Designing a minibinder against a DUF6916 domain

The binder covers a broad surface of the target, a DUF6916 domain-containing protein from Alcanivoracaceae, made up of β-strands and the loops between them. The starting design has 68 residues and meets this surface with a long N-terminal loop and two helices. All structures and outcomes here are computed predictions, and none is a laboratory measurement.

Target sequence: MSDLLTLAQAHAACGSTFVTRVRSTAGEVCVPLLLEQVTESPARSGYVQFALLFTAPAAQPLVQATFLLTHDTLGETPVFLVPVGQRGDLIEYEAVFSYPEPTEPAGT

Starting binder sequence: QNFKEFRIKSDIQPAVEIPRSEQEETLEWLETIIREYEAEGPKLSPEEREWLINLKRSEVYLREVLAQ

The predicted pose of the binder on its target:
């Protein structure tokens, strides 16, 4: 169901729109999330760390939760979104990634 | 408390449920890296201090979600 979003994928997707399906008492809808910014942390040994800033309509406010985001070229990835502010009729959400750097070629 | 809280009240929920075990693994990684940053304390660069703030925000909110 889910893959780790890489830093390269995040940079490539910056400026594009992800979509998540949500449900409320009124039914299910899709909420668009614009990836506005990727911020890299200073390197730490063996970790990949970066943050994503999304904006989405304040008309469908999202509580903090893990949402499955879909993207035209990246497929599906689970993202823990935390609301961090509001800019007009957009709410800002942050997602922080911190995971061990994958080392998948066995040997060499 | 090192970050400004911004809280939303809403009945909107994710339509696709992510397994609790995946979220617990994320929390464990957050706790681990936060401990490493805090052990460095005053040696952290300003950029690292800001990262620690972001990590703590995510940890607090994810812990709240999982406590339900």
């Amino acid at each position: 169901m889910s893959d780790l979003l890489t830093l390269a994928q995040a940079h490539a997707a910056c400026g594009s729109t992800f979509v998540t399906r949500v449900r409320s008492t009124a039914g299910e809808v899709c909420v668009p999330l614009l990836l506005e910014q990727v911020t890299e942390s200073p390197a730490r040994s063996g970790y990949v760390q970066f943050a994503l800033l999304f904006t989405a309509p304040a008309a469908q406010p999202l509580v903090q939760a893990t949402f499955l985001l879909t993207h035209d070229t990246l497929g599906e990835t689970p993202v823990f979104l935390v609301p961090v502010g509001q800019r007009g009729d957009l709410i800002e959400y942050e997602a922080v990634f911190s995971y061990p750097e994958p080392t998948e070629p066995a040997g060499t | 408390q090192n970050f400004k809280e911004f809280r939303i009240k809403s009945d909107i929920q994710p339509a696709v449920e992510i397994p609790r075990s995946e979220q617990e693994e994320t929390l464990e990684w957050l706790e681990t890296i936060i401990r490493e940053y805090e052990a460095e304390g005053p040696k952290l660069s300003p950029e690292e201090r800001e990262w620690l703030i972001n990590l703590k925000r995510s940890e607090v909110y994810l812990r709240e979600v999982l406590a339900q």

Each variant makes one substitution in the working design, the best binder so far, and is compared with it.

1. In the W51F variant, predicted recognition of the target is improved over the starting design. Binder position 51, in the second helix, lies against target Ser41, Gln49, Phe50, Ala51 and Val96, and phenylalanine reaches the same residues as tryptophan. Nearby, binder Tyr37 gains a hydrogen bond to target Ser41 and a contact with Gln49. The smaller ring may let the helices settle more closely onto the strands. W51F enters the working design.

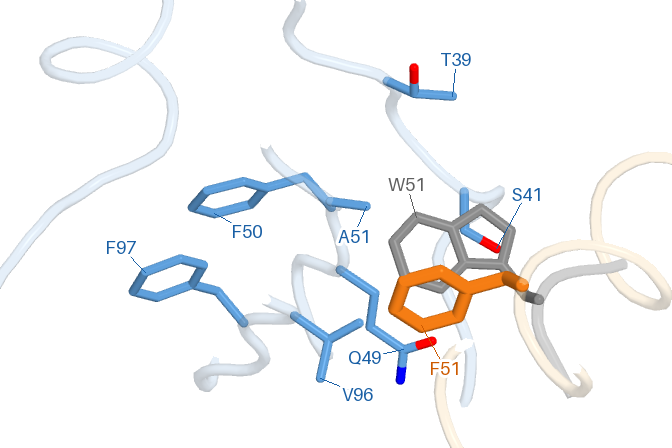
W51F among target Ser41, Gln49, Phe50, Ala51 and Val96, with the old side chain in gray, the new one in orange and target residues in blue. Dashes in these pictures mark polar contacts in a single prediction; the text goes by what most predictions agree on, which may be fewer bonds.

2. Once A15N is introduced, the binder is predicted to hold the target more loosely. Ala15, in the binder's loop, makes a backbone-to-backbone hydrogen bond with target Arg21, and its backbone also bonds to Arg23. Asparagine trades these for hydrogen bonds to target Thr20 and the backbones of Arg21 and Leu68, while binder Gln23 loses its bond to target Thr66. The larger side chain probably disturbs the loop's pairing with the strand, so alanine stays.

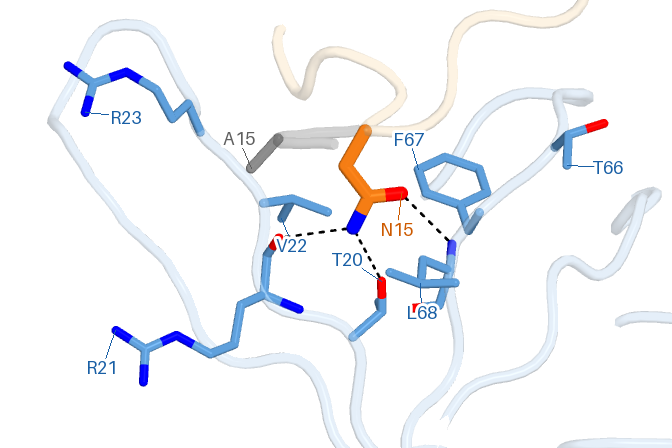
A15N with target Thr20, Arg21, Val22, Arg23, Phe67 and Leu68.

3. Predicted affinity after I33L stands about level with that of the working design. Either side chain, projecting from the binder's first helix, only grazes target Gln49 and Ser98, which may explain why its branching matters little. Isoleucine is retained.

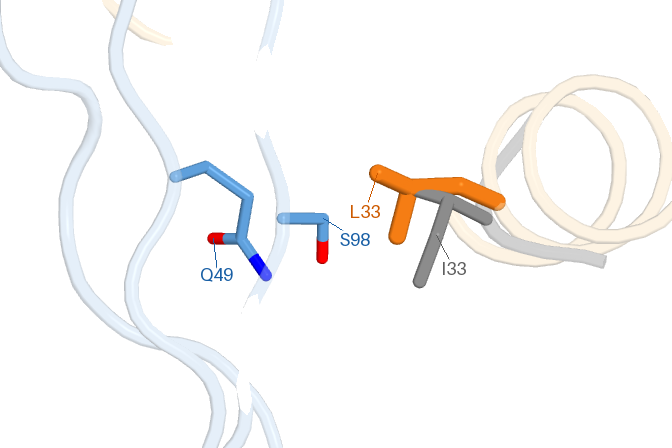
I33L beside target Gln49 and Ser98.

4. Q13E is expected to leave the stability of the complex essentially unchanged. This binder loop residue keeps its backbone hydrogen bond with target Arg23, and glutamate adds a salt bridge to the same arginine. Charge pairs at a protein surface often gain little over their interactions with water, as may be the case here. Glutamine stays.

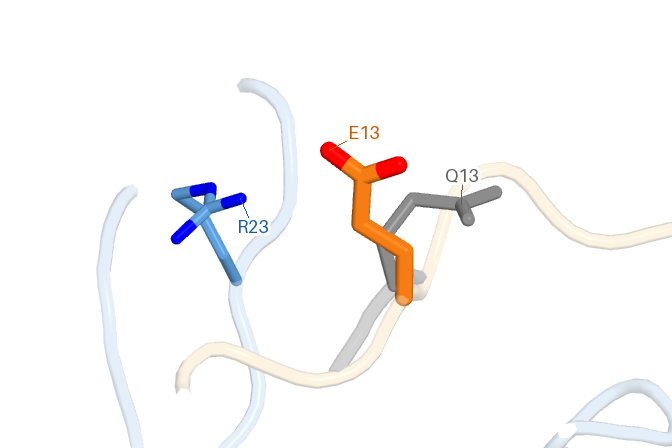
Q13E beside target Arg23.

5. R57V gives a much worse binder in the prediction. Arg57, in the binder's second helix, rests against target Val82 and Val84 and forms a salt bridge with Glu94. Valine only brushes Val82. Arginine seems to suit this spot because its long aliphatic stem covers nonpolar surface while its charged tip reaches the acid, and valine can do neither well. Arginine is kept.

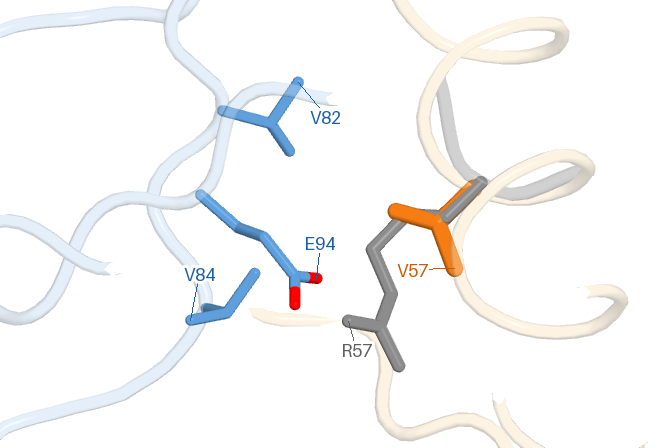
R57V with target Val82, Val84 and Glu94.

6. Carrying N54K, the binder is predicted to attach to the target more firmly. Position 54 lies a helical turn from binder Arg57 and also faces target Glu94. Asparagine offers that residue a hydrogen bond, whereas lysine forms a salt bridge. The added positive charge plausibly outweighs small losses elsewhere, including the contact of binder Phe51 with target Val96. N54K joins W51F in the working design.

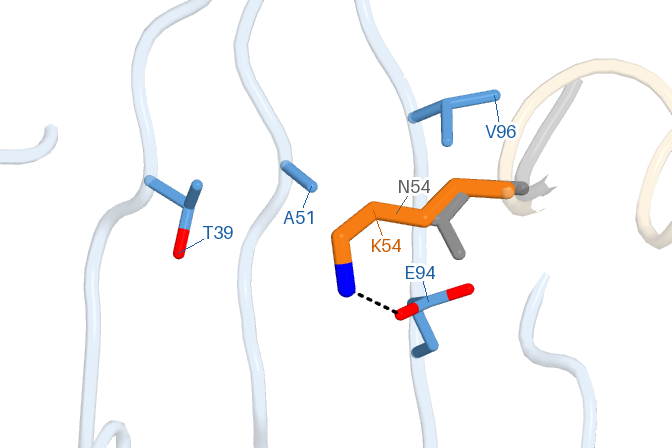
N54K with target Thr39, Ala51, Glu94 and Val96.

7. In the I8V variant, modelled recognition of the target is about equal to that of the working design. Ile8, in the binder's loop, sits in a nonpolar patch formed by target Pro61, Leu62, Pro83 and Ile91. The shorter valine touches only the prolines, which suggests that the extra reach is dispensable. With no gain, isoleucine remains.

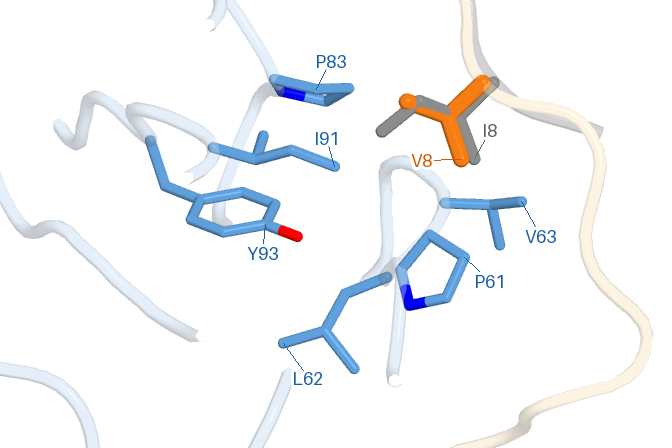
I8V among target Pro61, Leu62, Pro83 and Ile91.

8. With I18F in place, the binder is expected to bind much as before. Both side chains at this binder loop position lie against target Thr66, Leu68 and Pro78. Small changes elsewhere run both ways: binder Gln23 leaves target Thr66, while binder Phe51 regains target Val96. The site appears to accept a ring without rewarding it, and isoleucine is kept.

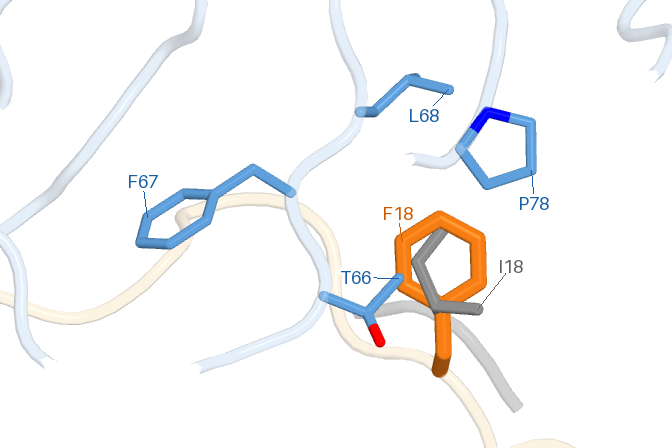
I18F against target Thr66, Leu68 and Pro78.

9. Computed affinity after I33E is roughly level with that of the working design. Binder Ile33 now leans on target Gln49, and glutamate replaces that contact with a hydrogen bond. Tolerance of a charge as well as leucine suggests a partly exposed position. The substitution is not carried forward.

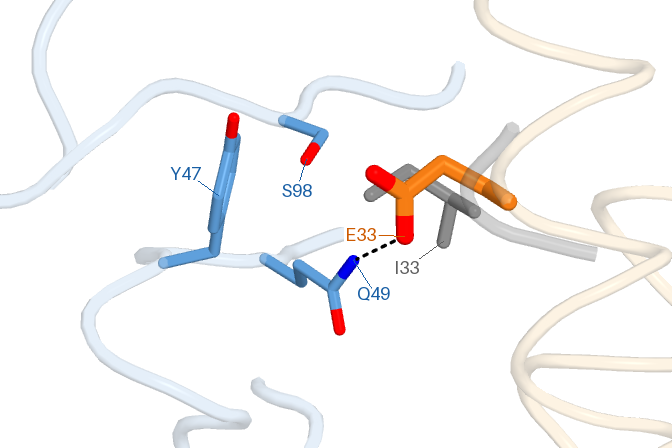
I33E with target Tyr47, Gln49 and Ser98.

10. R57Y is expected to weaken the complex. Tyrosine preserves the binder's contacts with target Val82 and Val84 and adds a hydrogen bond to the backbone of Pro83, but the salt bridge to Glu94 is gone. Taken with the larger predicted loss for R57V, this suggests that nonpolar coverage and positive charge both contribute. Arginine again stays.

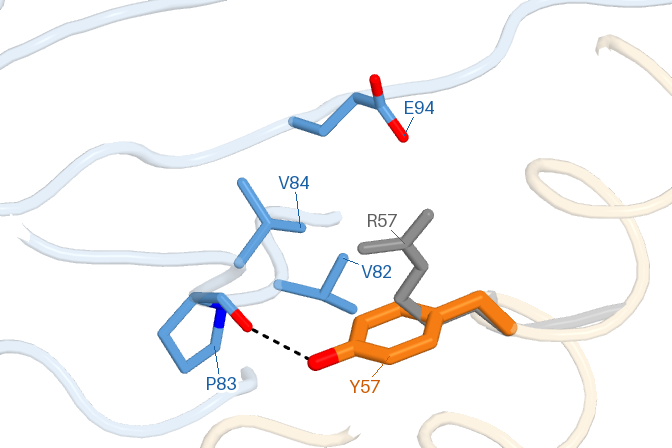
R57Y with target Val82, Pro83, Val84 and Glu94.

11. F6M yields a poorer binder, as modelled. Phe6, near the start of the binder's loop, lies along target Pro83, Val84, Gly85 and Gln86. Methionine keeps only Pro83 and Gly85, and new contacts from binder Arg7 and Ile8 to target Gln64 evidently do not compensate. A flat, rigid ring probably covers this stretch of strand better than a flexible chain does. Phenylalanine is retained.

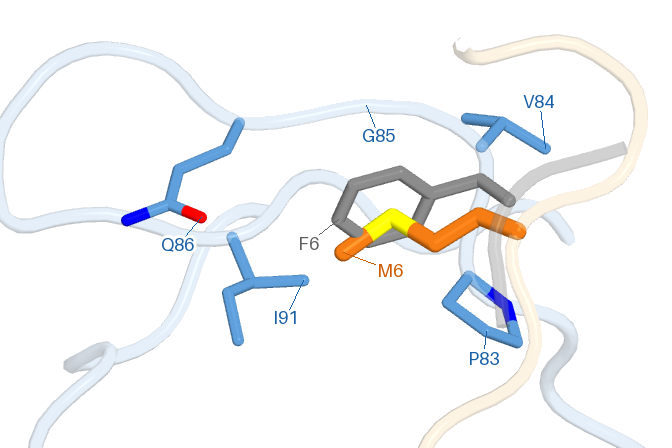
F6M along target Pro83, Val84, Gly85 and Gln86.

12. Carrying W29A, the binder is predicted to attach with about equal firmness. Trp29, in the binder's first helix, touches target Phe97 and Ser98, while alanine just skims Ser98. Despite its size, the tryptophan seems to contribute little in this arrangement. The working design is unchanged.

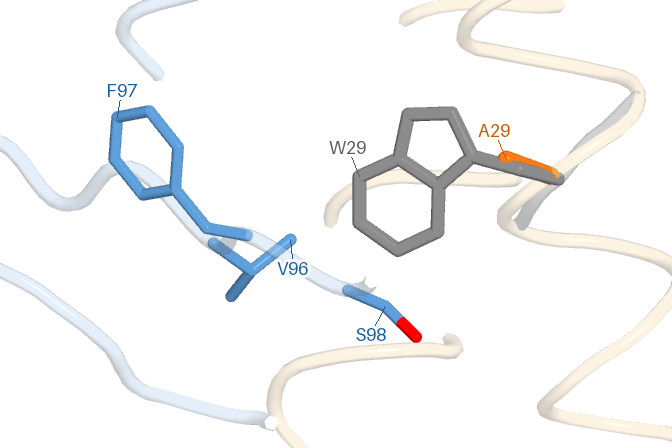
W29A near target Val96, Phe97 and Ser98.

13. In the E36W variant, predicted recognition is on a par with the working design. Glu36, in the binder's first helix, hydrogen-bonds to target Ser45. Tryptophan gives up that bond and spreads over target Arg44, Ser45 and Tyr47. The wider contact may simply offset the lost polar one, and glutamate stays.

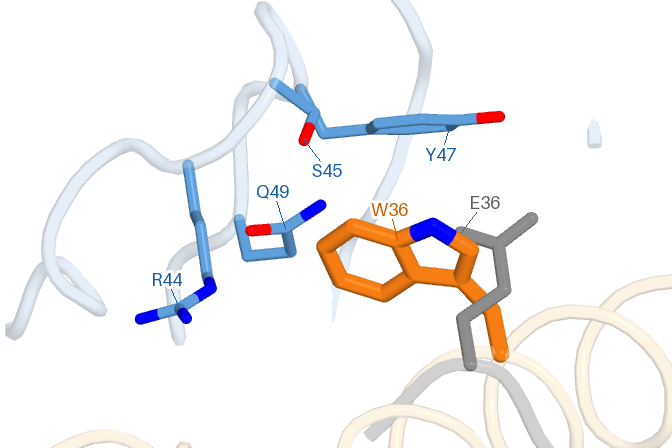
E36W with target Arg44, Ser45 and Tyr47.

14. Once D11A is made, the binder is computed to bind more loosely. Asp11, in the binder's loop, hydrogen-bonds to both the side chain and the backbone of target Thr25. Alanine has no side-chain group for such bonds and instead lies against target Leu62 and Val63. Aspartate probably pins this part of the loop in place, and it is kept.

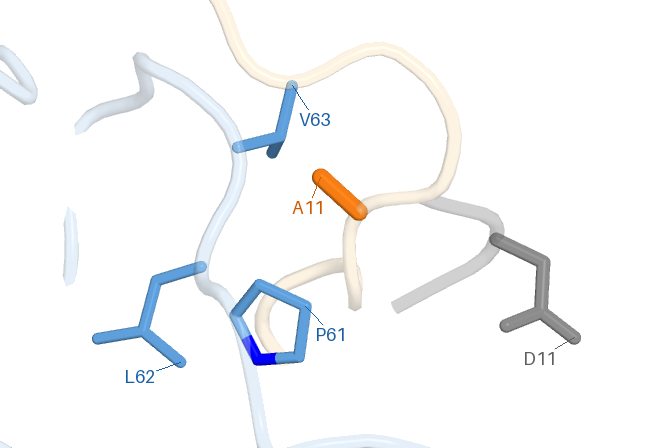
D11A near target Pro61, Leu62 and Val63, with the old binder laid onto the new pose.

15. Predicted affinity after T26H stands above that of the working design. Thr26, in the binder's first helix, has no consistent contact with the target, and histidine makes only glancing ones with target Phe80, Val96 and Ser98, too light to explain the result alone. Further along the helix, binder Trp29 exchanges target Ser98 for Leu4, binder Thr32 meets target Tyr47, and binder Ile33 meets target Arg44. The gain may therefore come from a reseating of the helix. T26H enters the working design.

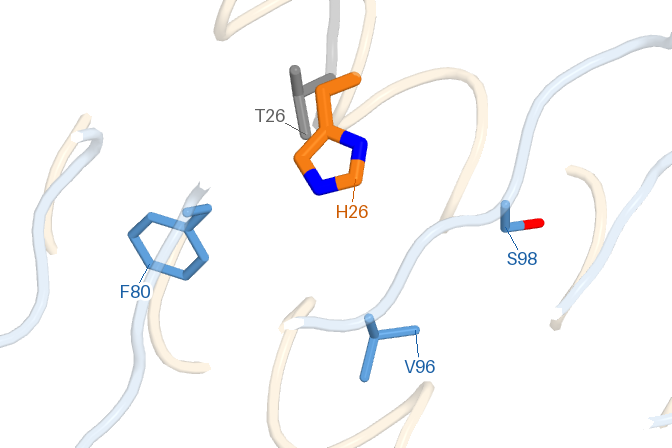
T26H near target Phe80, Val96 and Ser98.

16. I33M is expected to leave the complex about as stable as before. Methionine touches the same target residues that binder Ile33 now does: Arg44, Tyr47 and Gln49. As with leucine and glutamate, the identity of this side chain seems to matter little. Isoleucine remains.

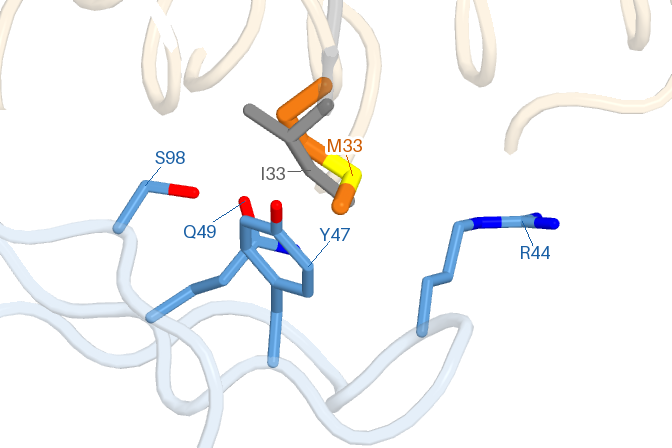
I33M with target Arg44, Tyr47 and Gln49.

The best design overall carries T26H, W51F and N54K. It is predicted to bind far better than the starting design, and its interface is modelled with confidence.

Final binder sequence: QNFKEFRIKSDIQPAVEIPRSEQEEHLEWLETIIREYEAEGPKLSPEEREFLIKLKRSEVYLREVLAQ

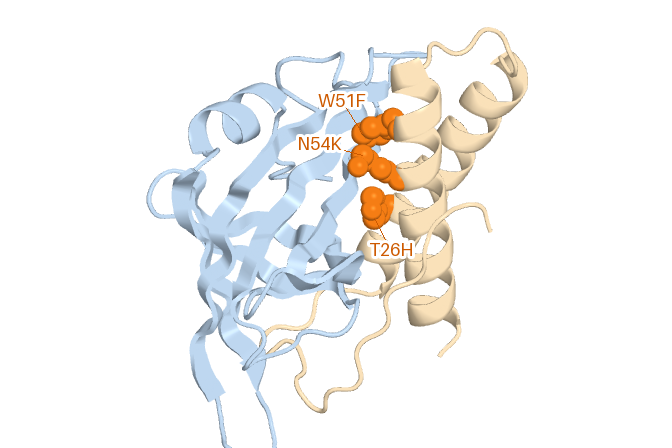
The whole final complex, with the target in pale blue, the binder in pale orange and the side chains that differ from the start as orange spheres.

For this target, the predictions favor positive charge directed at its Glu94, supplied by lysine at binder position 54 and by an arginine at 57 that also covers target Val82 and Val84. They prefer phenylalanine to tryptophan at binder position 51, and histidine to threonine at 26, where the benefit may be indirect. In the binder's loop they favor an aromatic ring at 6 along target Pro83 to Gln86, aspartate at 11 to bond with target Thr25, and a small residue at 15 that preserves backbone pairing with target Arg21.

The changes to avoid, by these predictions, are a short or uncharged side chain at binder position 57, methionine at 6, alanine at 11 and asparagine at 15. Binder positions 8, 13, 18, 29, 33 and 36 tolerate the substitutions tried, although Trp29 is tested only before T26H changes its surroundings. An extra salt bridge at 13 or a larger ring at 18 or 36 brings no predicted gain.